Substitutions in an antibody Fv designed against ribosomal protein uS9

The target was small ribosomal subunit protein uS9 from Bacillota: MAQVQYSGTGRRKNAVARVRLVPGTGKITVNNKDVEEYIPHADLRLVINQPFGVTETAGSYDVMVNVNGGGYAGQAGAIRHGISRALLEVDPDFRAPLKRAGLLTRDSRMVERKKPGLKKARKASQFSKR

The starting Fv (heavy chain H: and light chain L:, each numbered sequentially; target residues unprefixed) was: VH: QVQLQQSGPRLVRPSQTLSLTCAISGDSMTSTSTMWSWIRQSPSRGLEWLGRTGYIGNFKNDYAVSVKSRITVNPDTSRNQFTLQLNSVTPEDTALYYCARFQISKDGSGFNYWGQGTLVTVSS VL: QSALTQPASVSGSPGQSITISCTGTSSDVGIFLTLTWYQQHPDKAPKVLLYYVDIRASGVSSRFSGSKSGNTASLTISGLQAEDQADYHCSSFLLSGTYVFGGGTKLTVL

Structure prediction before any mutation:
Amino acid sequence: MAQVQYSGTGRRKNAVARVRLVPGTGKITVNNKDVEEYIPHADLRLVINQPFGVTETAGSYDVMVNVNGGGYAGQAGAIRHGISRALLEVDPDFRAPLKRAGLLTRDSRMVERKKPGLKKARKASQFSKR
Amino acid sequence: QVQLQQSGPRLVRPSQTLSLTCAISGDSMTSTSTMWSWIRQSPSRGLEWLGRTGYIGNFKNDYAVSVKSRITVNPDTSRNQFTLQLNSVTPEDTALYYCARFQISKDGSGFNYWGQGTLVTVSS
Amino acid sequence: QSALTQPASVSGSPGQSITISCTGTSSDVGIFLTLTWYQQHPDKAPKVLLYYVDIRASGVSSRFSGSKSGNTASLTISGLQAEDQADYHCSSFLLSGTYVFGGGTKLTVL
Repeated sequence: MAQVQYSGTGRRKNAVARVRLVPGTGKITVNNKDVEEYIPHADLRLVINQPFGVTETAGSYDVMVNVNGGGYAGQAGAIRHGISRALLEVDPDFRAPLKRAGLLTRDSRMVERKKPGLKKARKASQFSKR
Repeated sequence: QVQLQQSGPRLVRPSQTLSLTCAISGDSMTSTSTMWSWIRQSPSRGLEWLGRTGYIGNFKNDYAVSVKSRITVNPDTSRNQFTLQLNSVTPEDTALYYCARFQISKDGSGFNYWGQGTLVTVSS
Repeated sequence: QSALTQPASVSGSPGQSITISCTGTSSDVGIFLTLTWYQQHPDKAPKVLLYYVDIRASGVSSRFSGSKSGNTASLTISGLQAEDQADYHCSSFLLSGTYVFGGGTKLTVL
């Protein structure tokens, strides 16, 4: 079968990640290094893998990433966002689970909507929503 | 309309290989948002996912850790079916075996079509 | 030993509300992204009730609802009816590439 590649660009804060997916065994390479070497933080590797969780495709694709800008947390978010967009090329039916989990948007709420003190004034309404 | 039809023996002796077949009608195995699984059910362990095959440009299999050394799932697109082979069975493998389709779609997610079930007894 | 733990049984009277819990291990933080509930009547295959914790499958009564808190997801059945007597299973996809079911809960309608 001809090599099929899927691509997506992800962004988070100042980080930009250019992501390619190919059918494979789940190997992730970031800036020509294994992801465990590039991002030694297990929590951030979990963040990166969330799109494969919600689409139930963990272990199915190898990932190649070129990422720049930001720190490790911003880069992990950008990579996650890029993987999510690349998965839409794999199958458009993945859009619903990715959107439901909030993985198709860059997280820019900190810039505009940060008024957390008012939300904490209420008691009964809330747990966080899904 | 999607239907899954199971076939295979109901009695298997210890140490032999359990083989079951799931024939698919009304759907194709080459969609990347569907996965084809074997799941078994027993009173002592409840539902237990065993493994799946899914299409990602070629077929890729994933297996539960508990059976990974003994299981093979084989897709056959020419017959539109997939099989379970479970080697070296013991009485603990006695269960009701299902094949099932997992689908992700705009309208839902889950194991939405199941075979009729095959009660397999492993006994001398 | 399942990564998802459910009570073995629950019971309730017609018209009451009941809740069935599904508790995951703390080490699998992704487990509740794909948390799914199935209903299974005797001698039948399971049927999807809720997926992604709280989204009802097509045709499922609004009497069924889902939620999560911490490491526990909950299925709530309000206005309990005789036909709700069944086994209920939770399930999830693990980031290891495998799928898991809870042990199942038998609901008895008194």

All structures and binding effects described here were predicted by a model, and experiments might show something different.

1. The first round made the substitution H:N58F in CDR-H2, where the asparagine had no consistent contact with the target. Predicted affinity rose, and the variant became the template, the design on which further changes were made. The phenylalanine rested against target P23, and L:L33 gained a contact with G53. The aromatic ring probably gave the nonpolar proline a surface that the small amide could not offer.

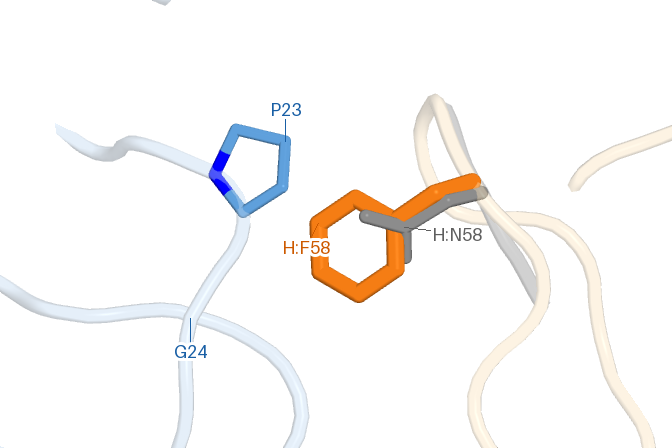
H:N58F beside target P23 and G24, with the old side chain in gray, the new one in orange and target residues in blue. The close-ups each come from a single predicted structure, whose polar contacts are dashed; the discussion ignores those that don't recur across predictions.

2. In CDR-H3, H:F102L replaced a ring that lay against target E56. The modelled interaction got stronger, and the substitution was carried forward. Leucine kept the contact, while H:S109 gained a hydrogen bond to E56. The smaller side chain may have left the glutamate room to reach this additional partner.

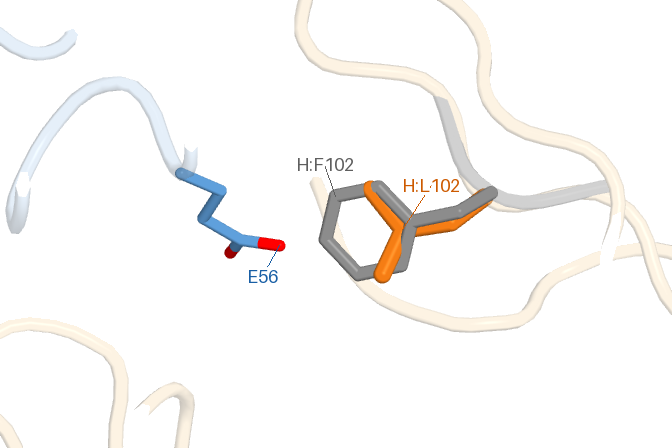
H:F102L with target E56.

3. This round combined H:I104R in CDR-H3 with L:Y99H in CDR-L3. The isoleucine had touched target E56, F94 and P97, and the tyrosine had lain against E56 and hydrogen-bonded to it. The pair was inferior by the score and was dropped. Arginine hydrogen-bonded to the backbone of T55 and E56 but lost P97, while histidine only grazed E56. H:R52, H:L102 and H:S109 also lost their E56 contacts, so disruption around that residue was a likely cause, though neither substitution could be blamed alone.

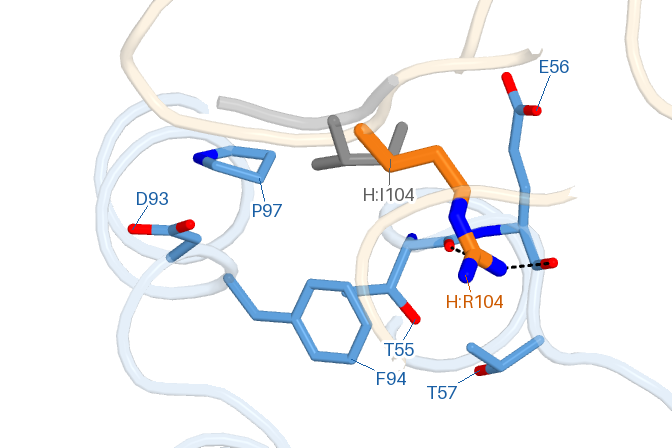
H:I104R among target T55, E56, F94 and P97.

4. L:L95V shortened a CDR-L3 leucine that sat against target N49. Predicted affinity fell, and the template kept its leucine. Valine made only glancing contact with N49, G53 and A58, which suggested that it lacked the reach to settle on this part of the target.

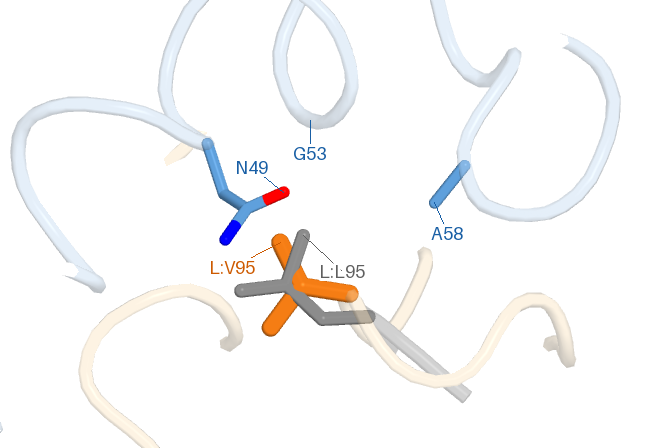
L:L95V near target N49, G53 and A58, with the old binder laid onto the new pose.

5. L:Y99R exchanged the tyrosine that touched and hydrogen-bonded to target E56 for a cation. Predicted affinity was about the same, so the template stood. Arginine formed a salt bridge with E56 and H:M35 came against that residue, but L:Y52 lost its hydrogen bond to the V54 backbone. The gains and losses may have cancelled.

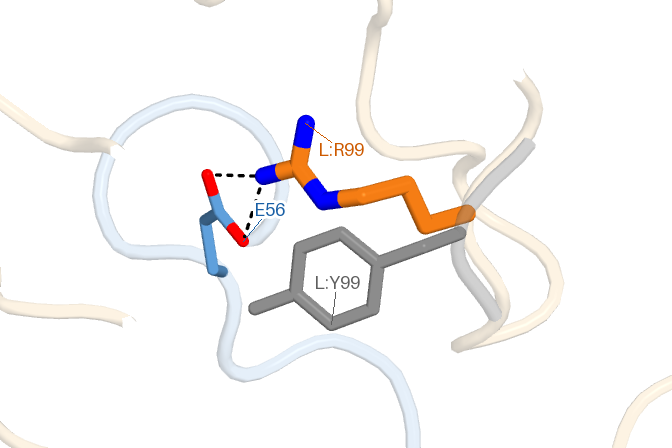
L:Y99R next to target E56.

6. The CDR-H2 lysine replaced in H:K60Q had hydrogen-bonded to the backbone of target G59 and lain along S60. The variant was far inferior by the score and was set aside. It could not be placed reliably on the target, leaving its contacts unknown. Glutamine, shorter and uncharged, may have been unable to engage this loop as lysine had.

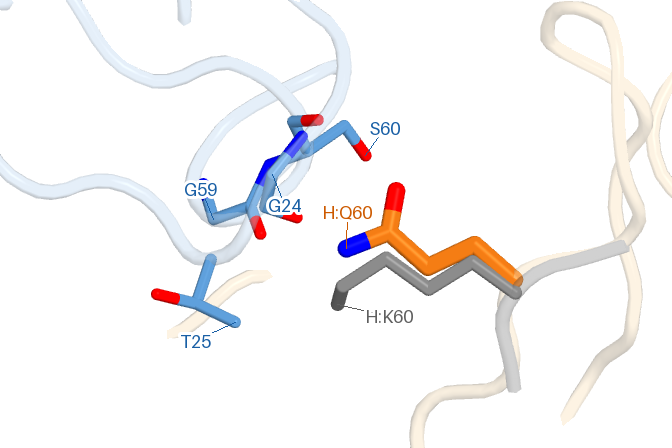
H:K60Q laid onto the template's pose, near target G59 and S60.

7. H:S33D altered a CDR-H1 serine that hydrogen-bonded to target D91 and D93, with a further bond from its backbone to D91. Predicted affinity fell sharply, and serine was retained. No dependable pose emerged, but repulsion was a plausible explanation, since the substitution would bring a carboxylate up to two target aspartates.

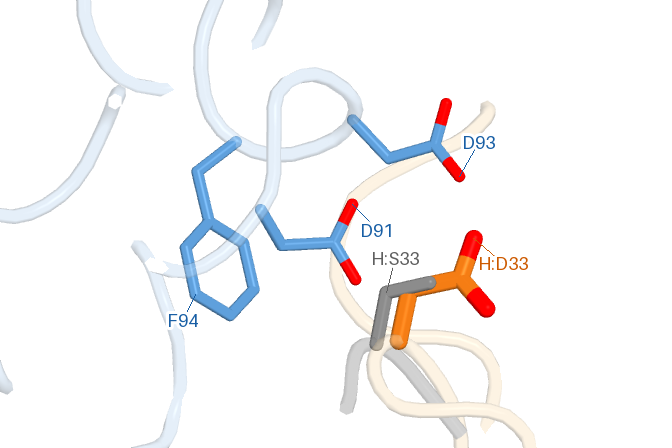
H:S33D overlaid on the template's pose, with target D91, D93 and F94.

8. L:T34I in CDR-L1 was tested together with L:D54G in CDR-L2. The threonine had touched target V54 and E56; the aspartate, salt-bridged to R100 in the starting design, had no stable contact in this template. The modelled interaction got much weaker, and neither change was kept. The binding arrangement was too uncertain to interpret. Isoleucine might have crowded the surroundings of E56, or glycine loosened its own loop, but the effects were not separated.

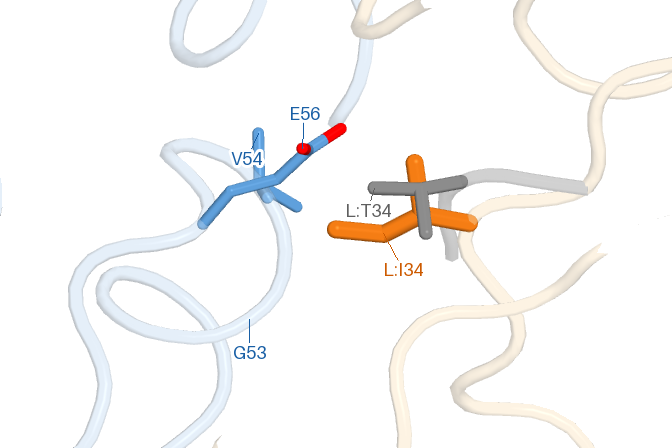
L:T34I placed on the template's pose, by target G53, V54 and E56.

9. H:I56N put an amide in place of the CDR-H2 isoleucine nestled against target P23, S60 and Y61. Predicted affinity was far lower, leaving the template unchanged. The model gave no trustworthy placement for the variant. In this template, asparagine may have been a poor fit against the proline and tyrosine rings.

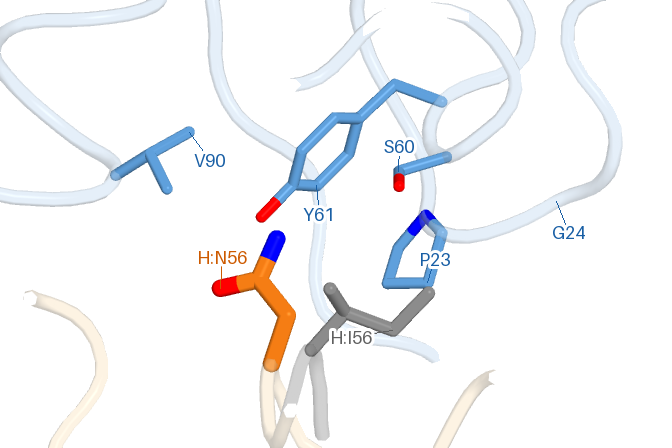
H:I56N superimposed on the template's pose, with target P23, S60 and Y61.

10. This round paired H:G54L in CDR-H2 with L:I55L in CDR-L2. The glycine had lacked a regular target contact, whereas the isoleucine had leaned on R100. The variant was superior by the score and became the template. H:L54 merely brushed S60 and L:L55 stayed on R100, while H:M35 gained contact with E56 and H:K60 with G59. A subtle reseating of the loops may have helped, but neither substitution could be credited individually.

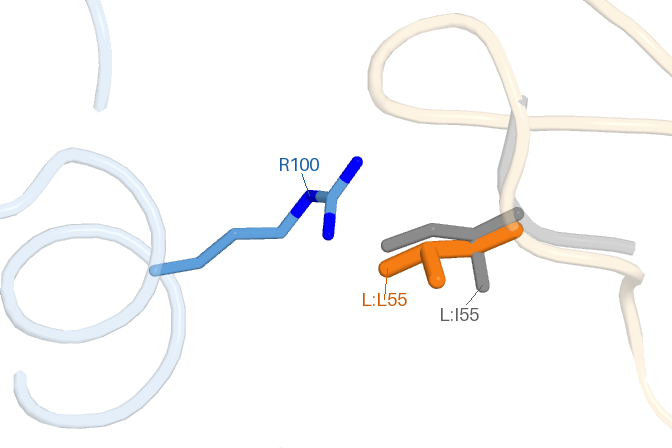
L:I55L alongside target R100.

11. H:F58R changed the phenylalanine resting on target P23. The modelled interaction was essentially unaltered, and phenylalanine stayed. Arginine also lay against P23. Given the earlier result with asparagine, the position appeared to need a side chain large enough to reach the proline, whether aromatic or not.

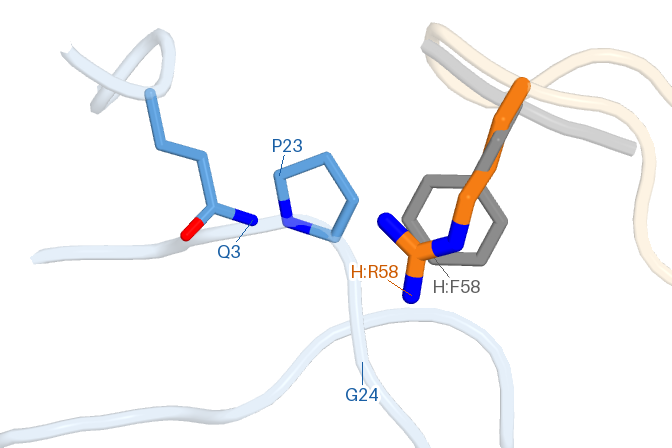
H:F58R with target Q3, P23 and G24.

12. In CDR-H2, H:R52W replaced an arginine that hydrogen-bonded to the backbone of target E56. A large fall in predicted affinity followed, and the variant was discarded. With no reliable pose, the cause could only be inferred: the rigid indole may have failed to reproduce that bond or crowded its neighbours.

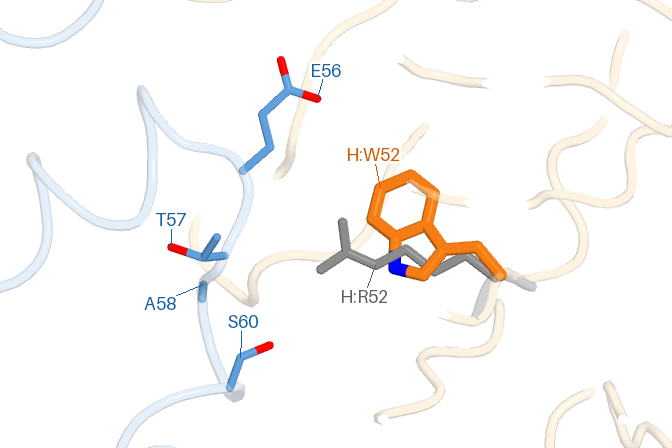
H:R52W laid onto the template's pose, near target E56, T57, A58 and S60.

13. H:K60S shortened the lysine that now touched both target G59 and S60 and still hydrogen-bonded to the G59 backbone. Predicted affinity was much lower, so lysine was kept. The variant's position on the target was unresolved. As with glutamine, a neutral hydrogen-bonding group did not suffice, pointing to a need for lysine's length, its charge or both.

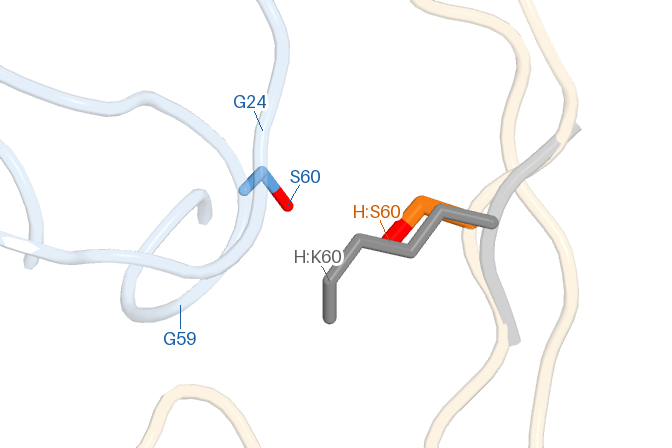
H:K60S overlaid on the template's pose, beside target G24, G59 and S60.

14. H:I56S and L:Y99H together replaced the isoleucine against target P23, S60 and Y61 and the tyrosine bonded to E56. The pair was level with the template by the score and was not adopted. Serine retained only Y61, histidine hydrogen-bonded to E56, and H:F58 gained G24. The hydrogen bonds from H:S33 to D93 and H:S109 to E56 disappeared, as did the contact of H:K60 with S60. These contacts did not explain the tolerance. Polarity alone seemed not to account for the H:I56N result, although the template had since changed.

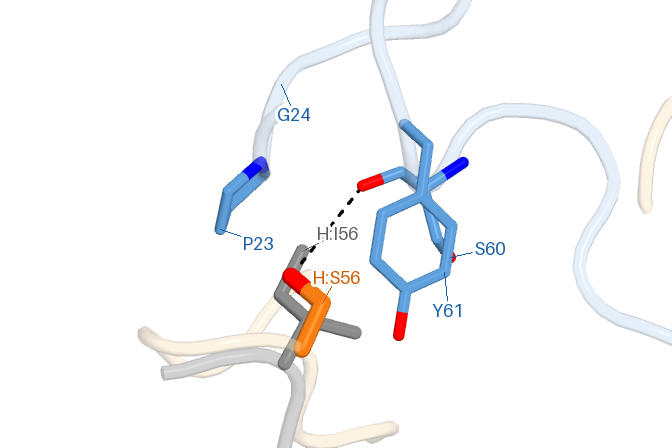
H:I56S among target P23, G24, S60 and Y61.

15. H:S33K lengthened the serine that hydrogen-bonded to target D91 and D93 and touched F94. Predicted affinity hardly moved, and the template remained. Lysine preserved the backbone bond to D91, lay against both aspartates and formed a salt bridge with D93, perhaps offsetting the serine contacts it gave up. Set beside H:S33D, this suggested that charge mattered more than size here.

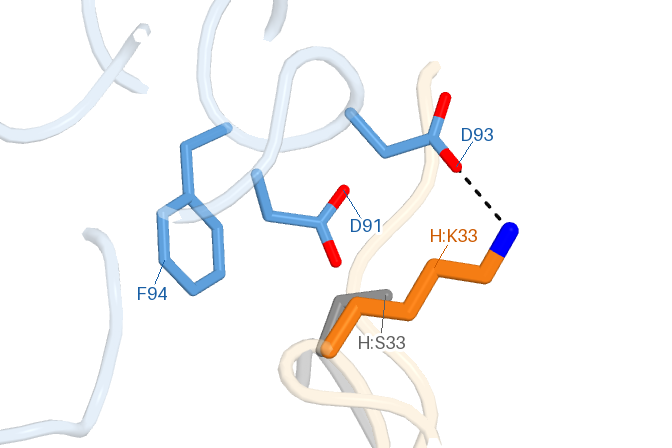
H:S33K near target D91, D93 and F94, with the old binder laid onto the new pose.

16. L:Y99A removed the ring and hydroxyl with which tyrosine engaged target E56. The modelled interaction became far weaker, and the substitution was rejected. Alanine made no lasting contact, and the Fv adopted a different pose. Because arginine and histidine could be tolerated, the likely deficit was a polar group able to reach E56.

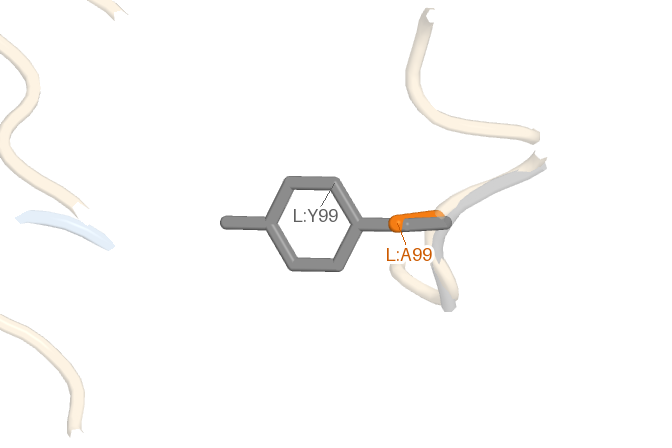
L:Y99A with the old binder laid onto the new pose and no target residue close enough to draw.

17. H:I56T was combined with L:Y99K, again changing the isoleucine on target P23, S60 and Y61 and the tyrosine on E56. Predicted affinity was comparable to that of the template, which was retained. Threonine kept P23 and Y61, the new lysine formed a salt bridge with E56, and H:K60 traded its packing against G59 and S60 for T25. Threonine's branched shape and lysine's charge may each have preserved enough of the original role.

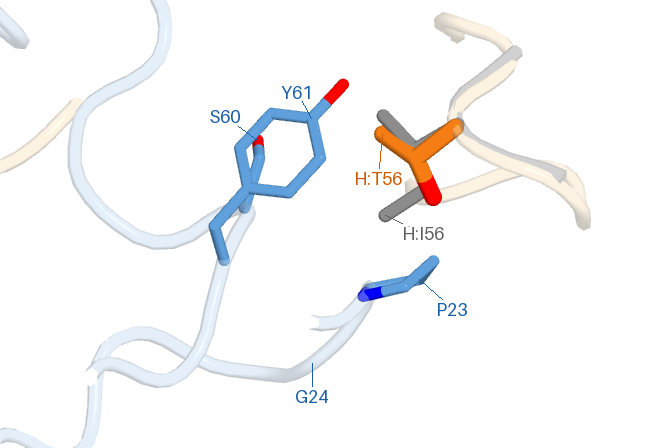
H:I56T with target P23, G24, S60 and Y61.

The best design was the template from round 10, carrying H:G54L, H:N58F, H:F102L and L:I55L. Its predicted affinity was far higher than that of the starting design, and its interface was modelled with confidence.

Its sequence was: VH: QVQLQQSGPRLVRPSQTLSLTCAISGDSMTSTSTMWSWIRQSPSRGLEWLGRTLYIGFFKNDYAVSVKSRITVNPDTSRNQFTLQLNSVTPEDTALYYCARLQISKDGSGFNYWGQGTLVTVSS VL: QSALTQPASVSGSPGQSITISCTGTSSDVGIFLTLTWYQQHPDKAPKVLLYYVDLRASGVSSRFSGSKSGNTASLTISGLQAEDQADYHCSSFLLSGTYVFGGGTKLTVL

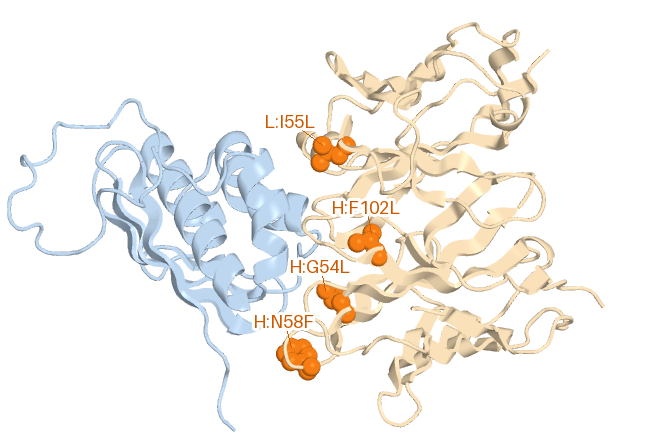
The final complex, with the target in pale blue, the binder in pale orange and the side chains that differ from the start as orange spheres.

The predictions favored a binder that surrounded target E56. This meant H:R52 bonding to its backbone, leucine in preference to phenylalanine at H:102, and a hydrogen-bond donor or cation with sufficient reach at L:99. Tyrosine and arginine served there, as did lysine and, in one of its two pairings, histidine. Nearby, the favored design kept nonpolar H:I104 against F94 and P97, L:L95 against N49, and L:D54 and L:L55 at R100.

In CDR-H2, the predictions favored lysine at H:60 for the G59 backbone and a large side chain at H:58 for P23. Isoleucine suited H:56, although serine and threonine, which both kept contact with Y61, were tolerated in paired substitutions. Opposite D91 and D93, H:33 accepted serine or lysine. The changes to avoid, by these predictions, were aspartate at H:33, tryptophan at H:52, asparagine at H:56, shorter neutral residues at H:60, valine at L:95 and alanine at L:99, along with the combinations of H:I104R with L:Y99H and L:T34I with L:D54G.